Q: What surface of the target does this nanobody cover?

A: A largely helical face that mixes aromatic, aliphatic and charged side chains. The target is a Zona occludens toxin N-terminal domain-containing protein from a Planctomycetota bacterium. All structures and outcomes here are computed rather than measured, so real binding may differ.

Q: Here is the target: MTERKIKLIFGKRGSGKSYLAAHLLDQYLRYMVFDTLHEYRSGVIFDDKFLLARFWRERYQAQFRLIYRPTKPENEIAYISEMVWLCGDICFLVEEIDNYCTSHRLADSNLSNIIQRGRHKHITLIGVTQRPFGIPRILTSQAKEIYIFRTNEPRDIDYLKSLLGTEIELYLEKLQQYEFLKWEDGSEKITIAKIESGHISERSANKG

And the starting nanobody: EVQLVESGGGLVQAGGSLRLSCVASGITIDDNFMAWYRQPPGNERDWVATILLDQTFYADSVKGRFTVSRDNAKNTLYLQMNSLEPEDTATYYCWDLFDNIWGQGTLVTVSS

This is the structural model for those sequences.
């Protein structure tokens, strides 16, 4: 049984990435969102660390859906990650996760503990980025699910080919509006999917 | 400029006690988000204890034996360590999470 999952969502602003992310979050009664893009609204919203801390102190053992909108995200990811670590049994969504993935920044925040040891605390991490080429191997090697929206950026395509195989480019060409590619560890297959009527539906690119 | 200085480490027999101090300068530690981490020889840093507002949290391995507290008048964070075991041997670091500042560490050696 997998008690912890790392999920990655690659997509430009306006691609549908936040709609998919919100759909994934809805499966959890308990989550924290690091919302640098101000795209999440299903939860209690804070932008002040002391107000967040007082709310969190009262409720960290309960079910909550919490959205934090940082003003200095490079400095604030450390203590938000610590709150997630102290909670356990929680889903943590990090927008623009590539900004925190240098070796130095990982060492300076509890995010590295979540990536490497979060299973002991039953933490699910959802990392969202517009720049997949900025995601280091330490994060992708542990991902259980990867969701990929259309991109024309050659660096993104080259990165995805090195990560998931050369056929990814063909699958990207077959995407229709609001569709995404879905890869799951263990299946070794990439499918085309979209959200219909509140759940993910998949189709075979070969049937198209 | 924010600075954290740990002290109180040393050699102690198994079953003994030590109290570590972390003196802060350049900030007030009232209501601050602070933690103790430790790095055993040849290993990565491990979480020990955290204090936020009036709430404290402990790693399972130290619950009941260690107590984190702070003295606002002295601007000092403490870690009281009782019933010490050889596996508690490590360099202990104080961390100010809101400012993301680490101290330089103090070595604790627990002999059997």
């Amino acid at each position: 049984m997998t008690e912890r999952k790392i999920k990655l969502i690659f997509g430009k602003r306006g691609s549908g990435k936040s709609y998919l992310a919100a759909h994934l979050l809805d499966q959890y009664l308990r989550y924290m969102v690091f919302d640098t893009l101000h795209e999440y609204r299903s939860g209690v919203i804070f932008d002040d660390k002391f107000l967040l801390a007082r709310f969190w102190r009262e409720r960290y053992q309960a079910q909550f859906r919490l959205i934090y909108r940082p003003t200095k995200p490079e400095n604030e990811i450390a203590y938000i990650s610590e709150m997630v670590w102290l909670c356990g049994d929680i889903c943590f969504l990090v927008e623009e996760i590539d900004n925190y993935c240098t070796s130095h920044r990982l060492a300076d925040s509890n995010l590295s503990n979540i990536i490497q040891r979060g299973r002991h605390k039953h933490i699910t991490l959802i990392g969202v980025t517009q720049r997949p080429f900025g995601i280091p191997r330490i994060l992708t090697s542990q991902a259980k699910e990867i969701y990929i929206f259309r991109t024309n950026e050659p660096r993104d395509i080259d990165y995805l080919k090195s990560l998931l195989g050369t056929e990814i480019e063909l699958y990207l060409e077959k995407l229709q509006q609001y569709e995404f590619l879905k890869w799951e560890d263990g299946s070794e297959k990439i499918t085309i999917a979209k959200i219909e009527s509140g759940h993910i539906s998949e189709r075979s690119a070969n049937k198209g | 400029e924010v600075q954290l200085v740990e002290s109180g480490g040393g050699l102690v027999q198994a079953g003994g006690s030590l109290r570590l101090s972390c003196v802060a300068s350049g900030i007030t530690i009232d209501d601050n988000f602070m933690a103790w981490y430790r790095q055993p020889p040849g290993n990565e840093r491990d979480w020990v204890a955290t204090i936020l507002l009036d709430q404290t949290f402990y790693a399972d391995s130290v619950k009941g034996r260690f107590t984190v507290s702070r003295d606002n008048a002295k601007n000092t964070l403490y870690l009281q360590m009782n019933s010490l075991e050889p596996e508690d041997t490590a360099t202990y670091y104080c961390w100010d999470l809101f400012d993301n500042i680490w101290g330089q560490g103090t070595l604790v050696t627990v002999s059997s």

Numbering runs sequentially along each chain, with no antibody scheme, and the parent sequence means the best design so far. Binder Q55, in CDR2, lies against target R57 and Y60 and hydrogen-bonds to Y60. Is the Q55Y design predicted to bind more strongly?

A: No, it is predicted to bind more weakly, so Q55 stays. No reliable pose emerges, but a rigid ring may fit poorly where the slender, polar glutamine sits.

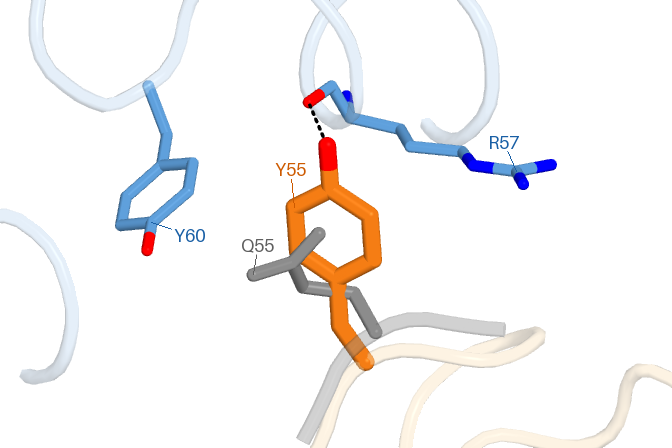
Q55Y beside target R57 and Y60, with the old side chain gray, the new one orange and target residues blue. These views use one predicted model apiece and draw its polar contacts as dashes; the text counts only contacts that most of the models share.

Q: Binder F98, in CDR3, touches target K49, F50 and Y79. Suppose someone swaps in F98L. Is that an upgrade?

A: No, a predicted downgrade. Leucine's placement is uncertain, though it probably offers these aromatic neighbours less surface than a flat ring does.

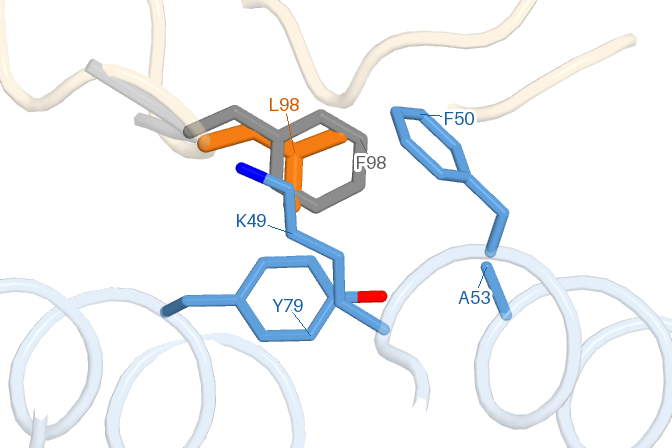
F98L with target K49, F50, A53 and Y79.

Q: Binder L52, in CDR2, rests on target A53 and W56. Is L52P worth pursuing?

A: No, it is expected to bind worse. The complex is too uncertain to read contacts from. Proline may both shorten the hydrophobic reach and distort the backbone.

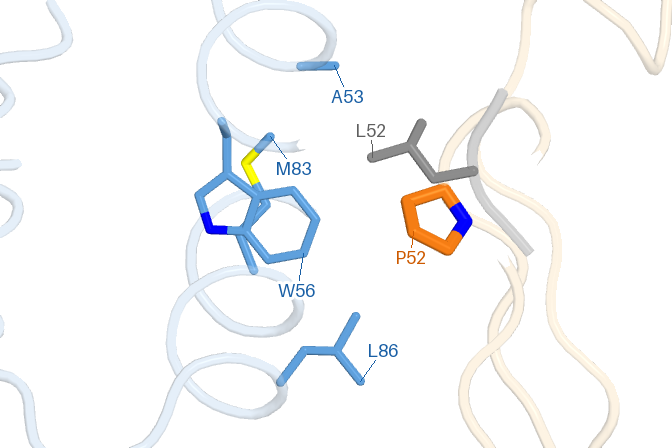
L52P with target A53, W56, M83 and L86.

Q: Back at binder F98, against target K49, F50 and Y79, does F98W enhance binding?

A: Yes, it enhances predicted binding and joins the parent sequence. Tryptophan keeps those partners and adds target A53 and M83, suggesting that its broader ring covers this hydrophobic patch more fully. Elsewhere, the backbone of binder R45 gains a hydrogen bond to target R117, while binder L52 loses target A53 and binder Q55 loses its packing and hydrogen bond with target Y60.

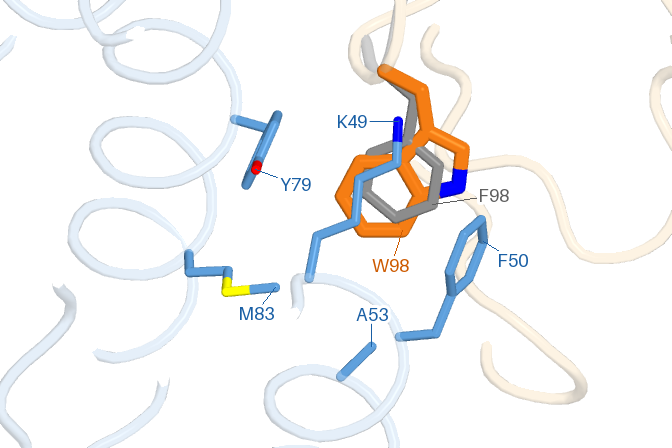
F98W with target K49, F50, A53, Y79 and M83.

Q: Next door in CDR3, binder L97 leans on target Y79 and E82. Good or bad for binding: L97H?

A: Very bad, by prediction, and no dependable pose comes out. A stiff, polar ring may be hard to accommodate so close to the target helix.

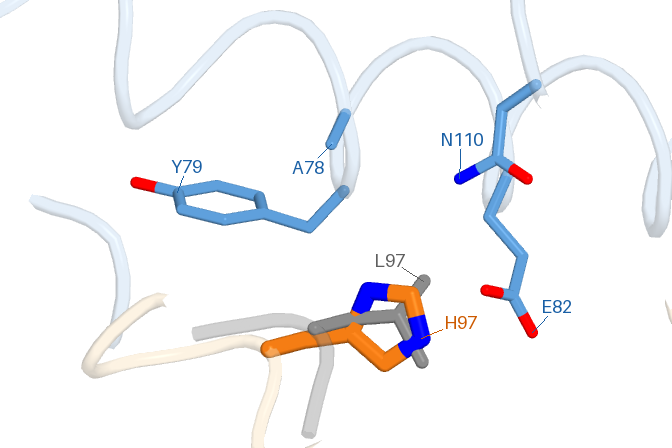
L97H with target A78, Y79, E82 and N110.

Q: Binder L52 now contacts target W56. Does the L52F design bind more tightly or more loosely than the parent sequence?

A: Far more loosely, as modelled. Its contacts cannot be assigned with confidence. Since phenylalanine is also hydrophobic, size or shape is the likelier problem.

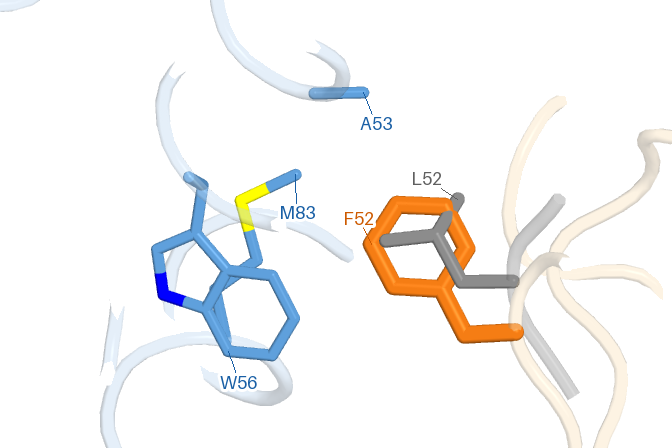
L52F with target A53, W56 and M83.

Q: Binder T50, in CDR2, hydrogen-bonds to target E82 and touches target L86. Is T50V predicted to bind more strongly?

A: No, predicted binding is much weaker, with no trustworthy pose. Valine is nearly the same shape as threonine but lacks its hydroxyl, which suggests that the bond to the target's carboxylate matters.

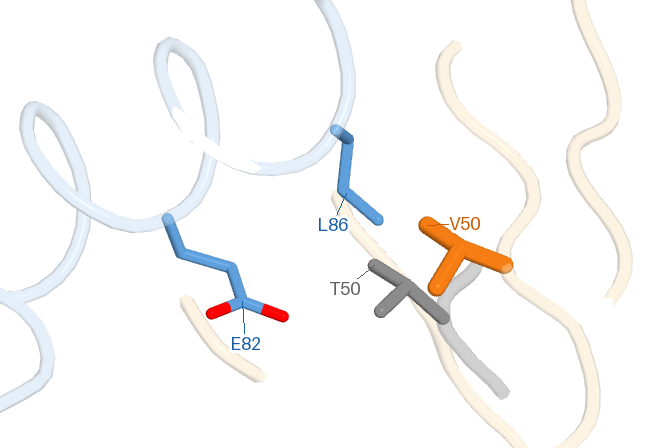
T50V with target E82 and L86.

Q: Suppose that same threonine, between target E82 and L86, takes the mutation T50M. An upgrade?

A: No, a large computed downgrade. The binding arrangement is again unresolved. Methionine cannot replace the hydroxyl's hydrogen bond either, and its length may add crowding.

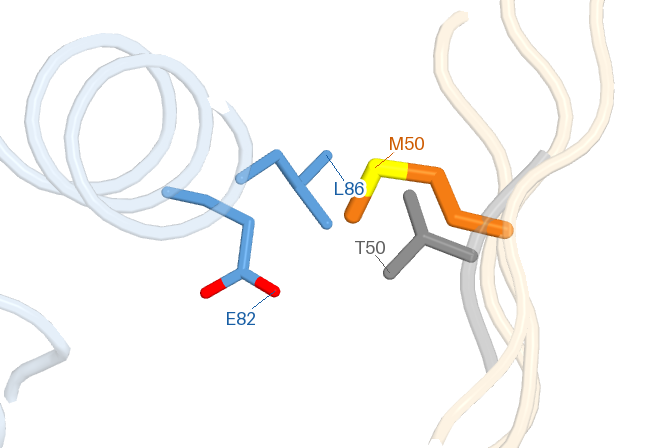
T50M with target E82 and L86.

Q: Returning to binder L52, against target W56, is L52H worth pursuing?

A: No, it is predicted to bind much worse. Its position on the target is uncertain, but a polar ring is plausibly a poor substitute for a branched aliphatic side chain here.

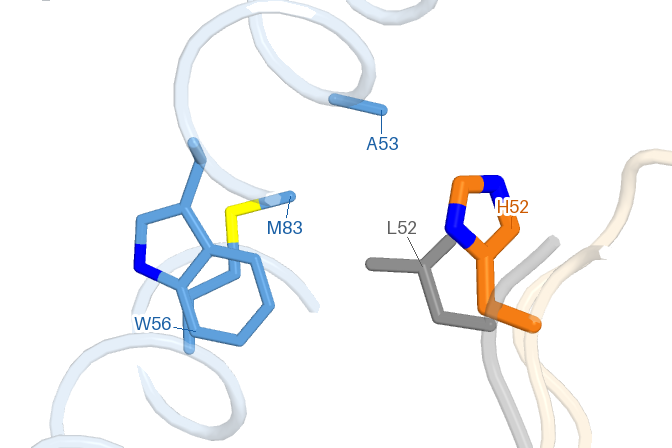
L52H laid onto the parent sequence's pose, with target A53, W56 and M83.

Q: Binder L97 still meets target Y79 and E82. Does L97G enhance binding?

A: Yes, it greatly enhances modelled binding, and the parent sequence now carries L97G with F98W. Glycine only grazes target Y79, but binder W95 now settles against target Y79 and E82. Removing the side chain probably makes room for that tryptophan, or lets CDR3 bend more favorably. Binder Q55 also regains contact with target Y60, while binder F33 loses target L86.

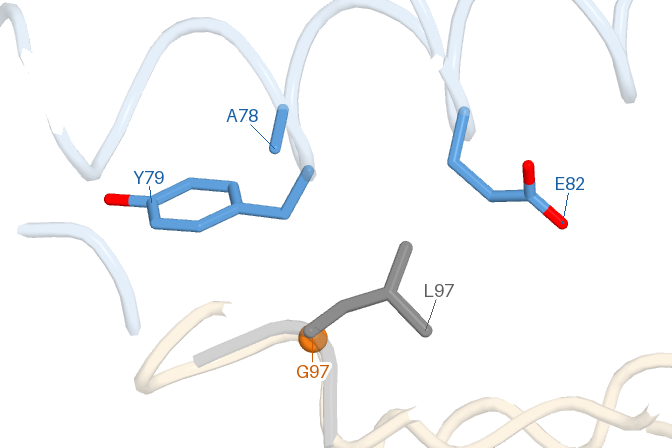
L97G with target A78, Y79 and E82.

Q: Binder W98 spans target K49, F50, A53, Y79 and M83. Good or bad for binding: W98Q?

A: Very bad, in the prediction. Glutamine retains only a contact with target F50 and makes a backbone hydrogen bond to K49. Binder F33 recovers target L86, but binder L53 loses target R54 and binder Q55 loses target Y60. Giving up the broad aromatic cover is the likely cost.

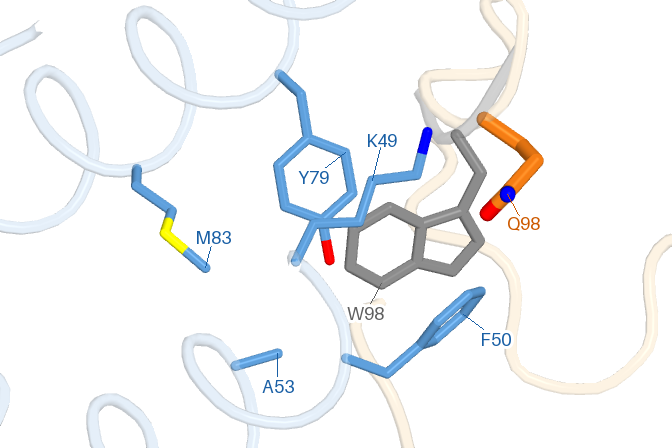
W98Q with target K49, F50, A53, Y79 and M83.

Q: Binder G97 just brushes target Y79. Does G97Y bind more tightly or more loosely than the parent sequence?

A: It is expected to bind far more loosely, and it yields no convincing pose. Tyrosine may take up the room binder W95 needs, or restrict the loop, consistent with glycine outdoing both leucine and histidine.

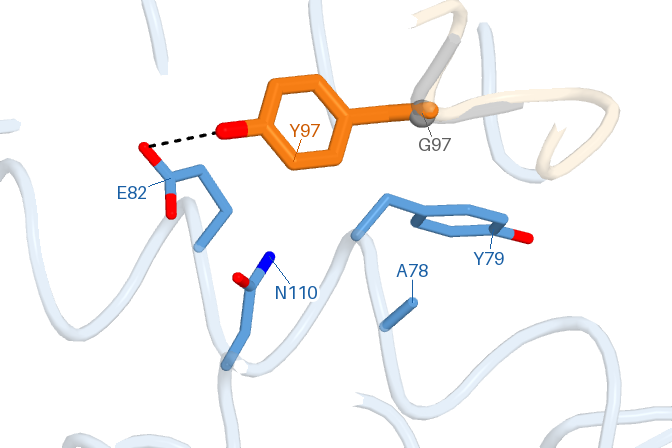
G97Y with target A78, Y79, E82 and N110.

Q: In this parent sequence, binder L52 touches target W56 and M83. Is L52R predicted to bind more strongly?

A: No, it is predicted to bind much more weakly. No contacts can be read reliably, but a long, positive side chain probably suits neither this hydrophobic spot nor the target's nearby arginines.

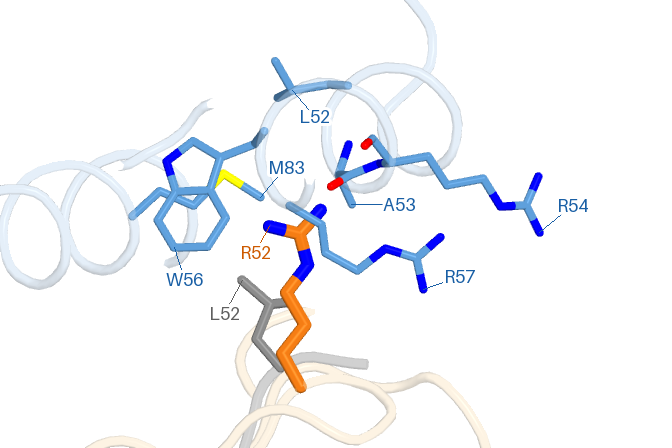
Binder L52R laid onto the parent sequence's pose, with target residues including A53, R54, W56, R57 and M83.

Q: Binder L53, in CDR2, lies along target A53, R54 and R57. Suppose someone swaps in L53A. Is that an upgrade?

A: No, a predicted downgrade. The new alanine reaches only target R57, and binder D54 loses its salt bridge to that arginine. Leucine may both supply packing and help hold the charged pair together.

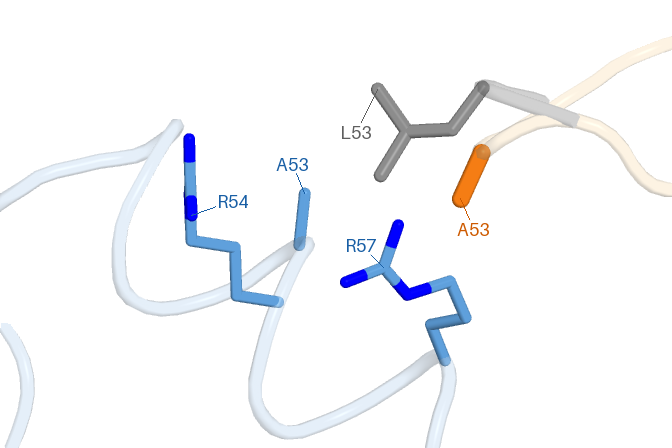
Binder L53A with target A53, R54 and R57.

Q: Binder W98 still covers target K49, F50, A53, Y79 and M83. Is W98E worth pursuing?

A: No, its computed binding is worse. Glutamate makes just a backbone hydrogen bond to target K49, with no salt bridge. Binder F33 regains target L86, while binder L53 loses target A53 and binder Q55 loses target Y60. Lost aromatic packing is again the probable cause, though the contacts don't explain why glutamine fares worse than glutamate.

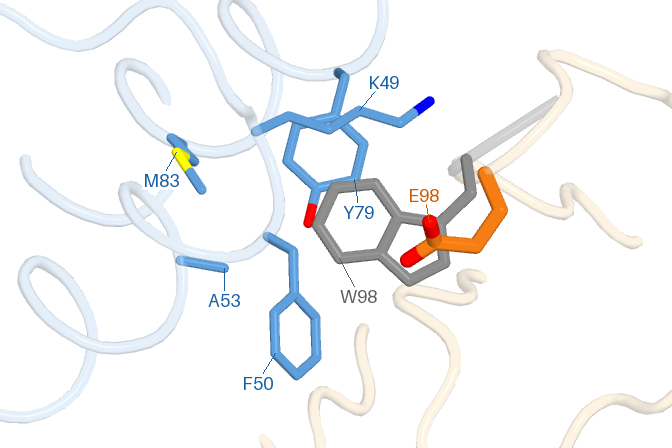
W98E with target K49, F50, A53, Y79 and M83.

Q: Which design is best overall?

A: The one carrying L97G and F98W. It is predicted to bind far better than the starting nanobody, and its interface is modelled with confidence. Its sequence is: EVQLVESGGGLVQAGGSLRLSCVASGITIDDNFMAWYRQPPGNERDWVATILLDQTFYADSVKGRFTVSRDNAKNTLYLQMNSLEPEDTATYYCWDGWDNIWGQGTLVTVSS

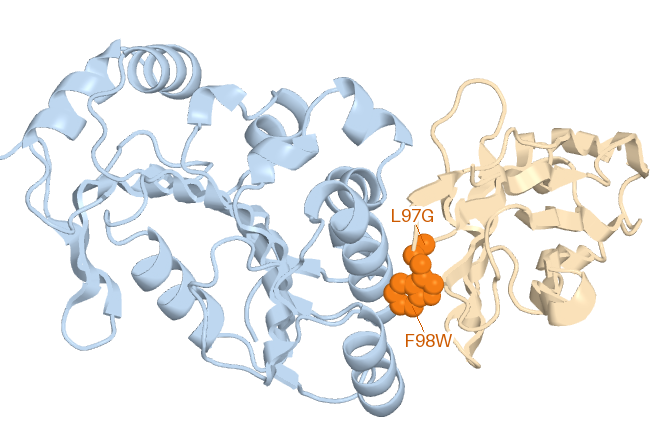
The whole final complex, with the target pale blue, the binder pale orange and the mutations L97G and F98W as orange spheres.

Q: So what does this target want from a binder?

A: In CDR3, the predictions favor a broad aromatic at binder position 98, with tryptophan the best tried against the patch around target F50, Y79 and M83. They favor glycine at 97, apparently so that binder W95 can reach target Y79 and E82.

In CDR2, they favor a small hydroxyl-bearing residue at 50 for target E82, leucine at 52 for target W56 and M83, and leucine at 53 beside the salt bridge from binder D54 to target R57. At 55, glutamine is preferred to tyrosine.

Other contacts in the final model are untested by mutation. Binder F33, W47 and F57 add aromatic packing, binder Y37 and W47 hydrogen-bond to target E82, and binder E44 and D46 form salt bridges with target R117.

The predictions argue against rings at binder position 97, smaller or polar side chains at 98, losing the hydroxyl at 50, trimming 53 to alanine, and placing proline, an aromatic ring or arginine at 52.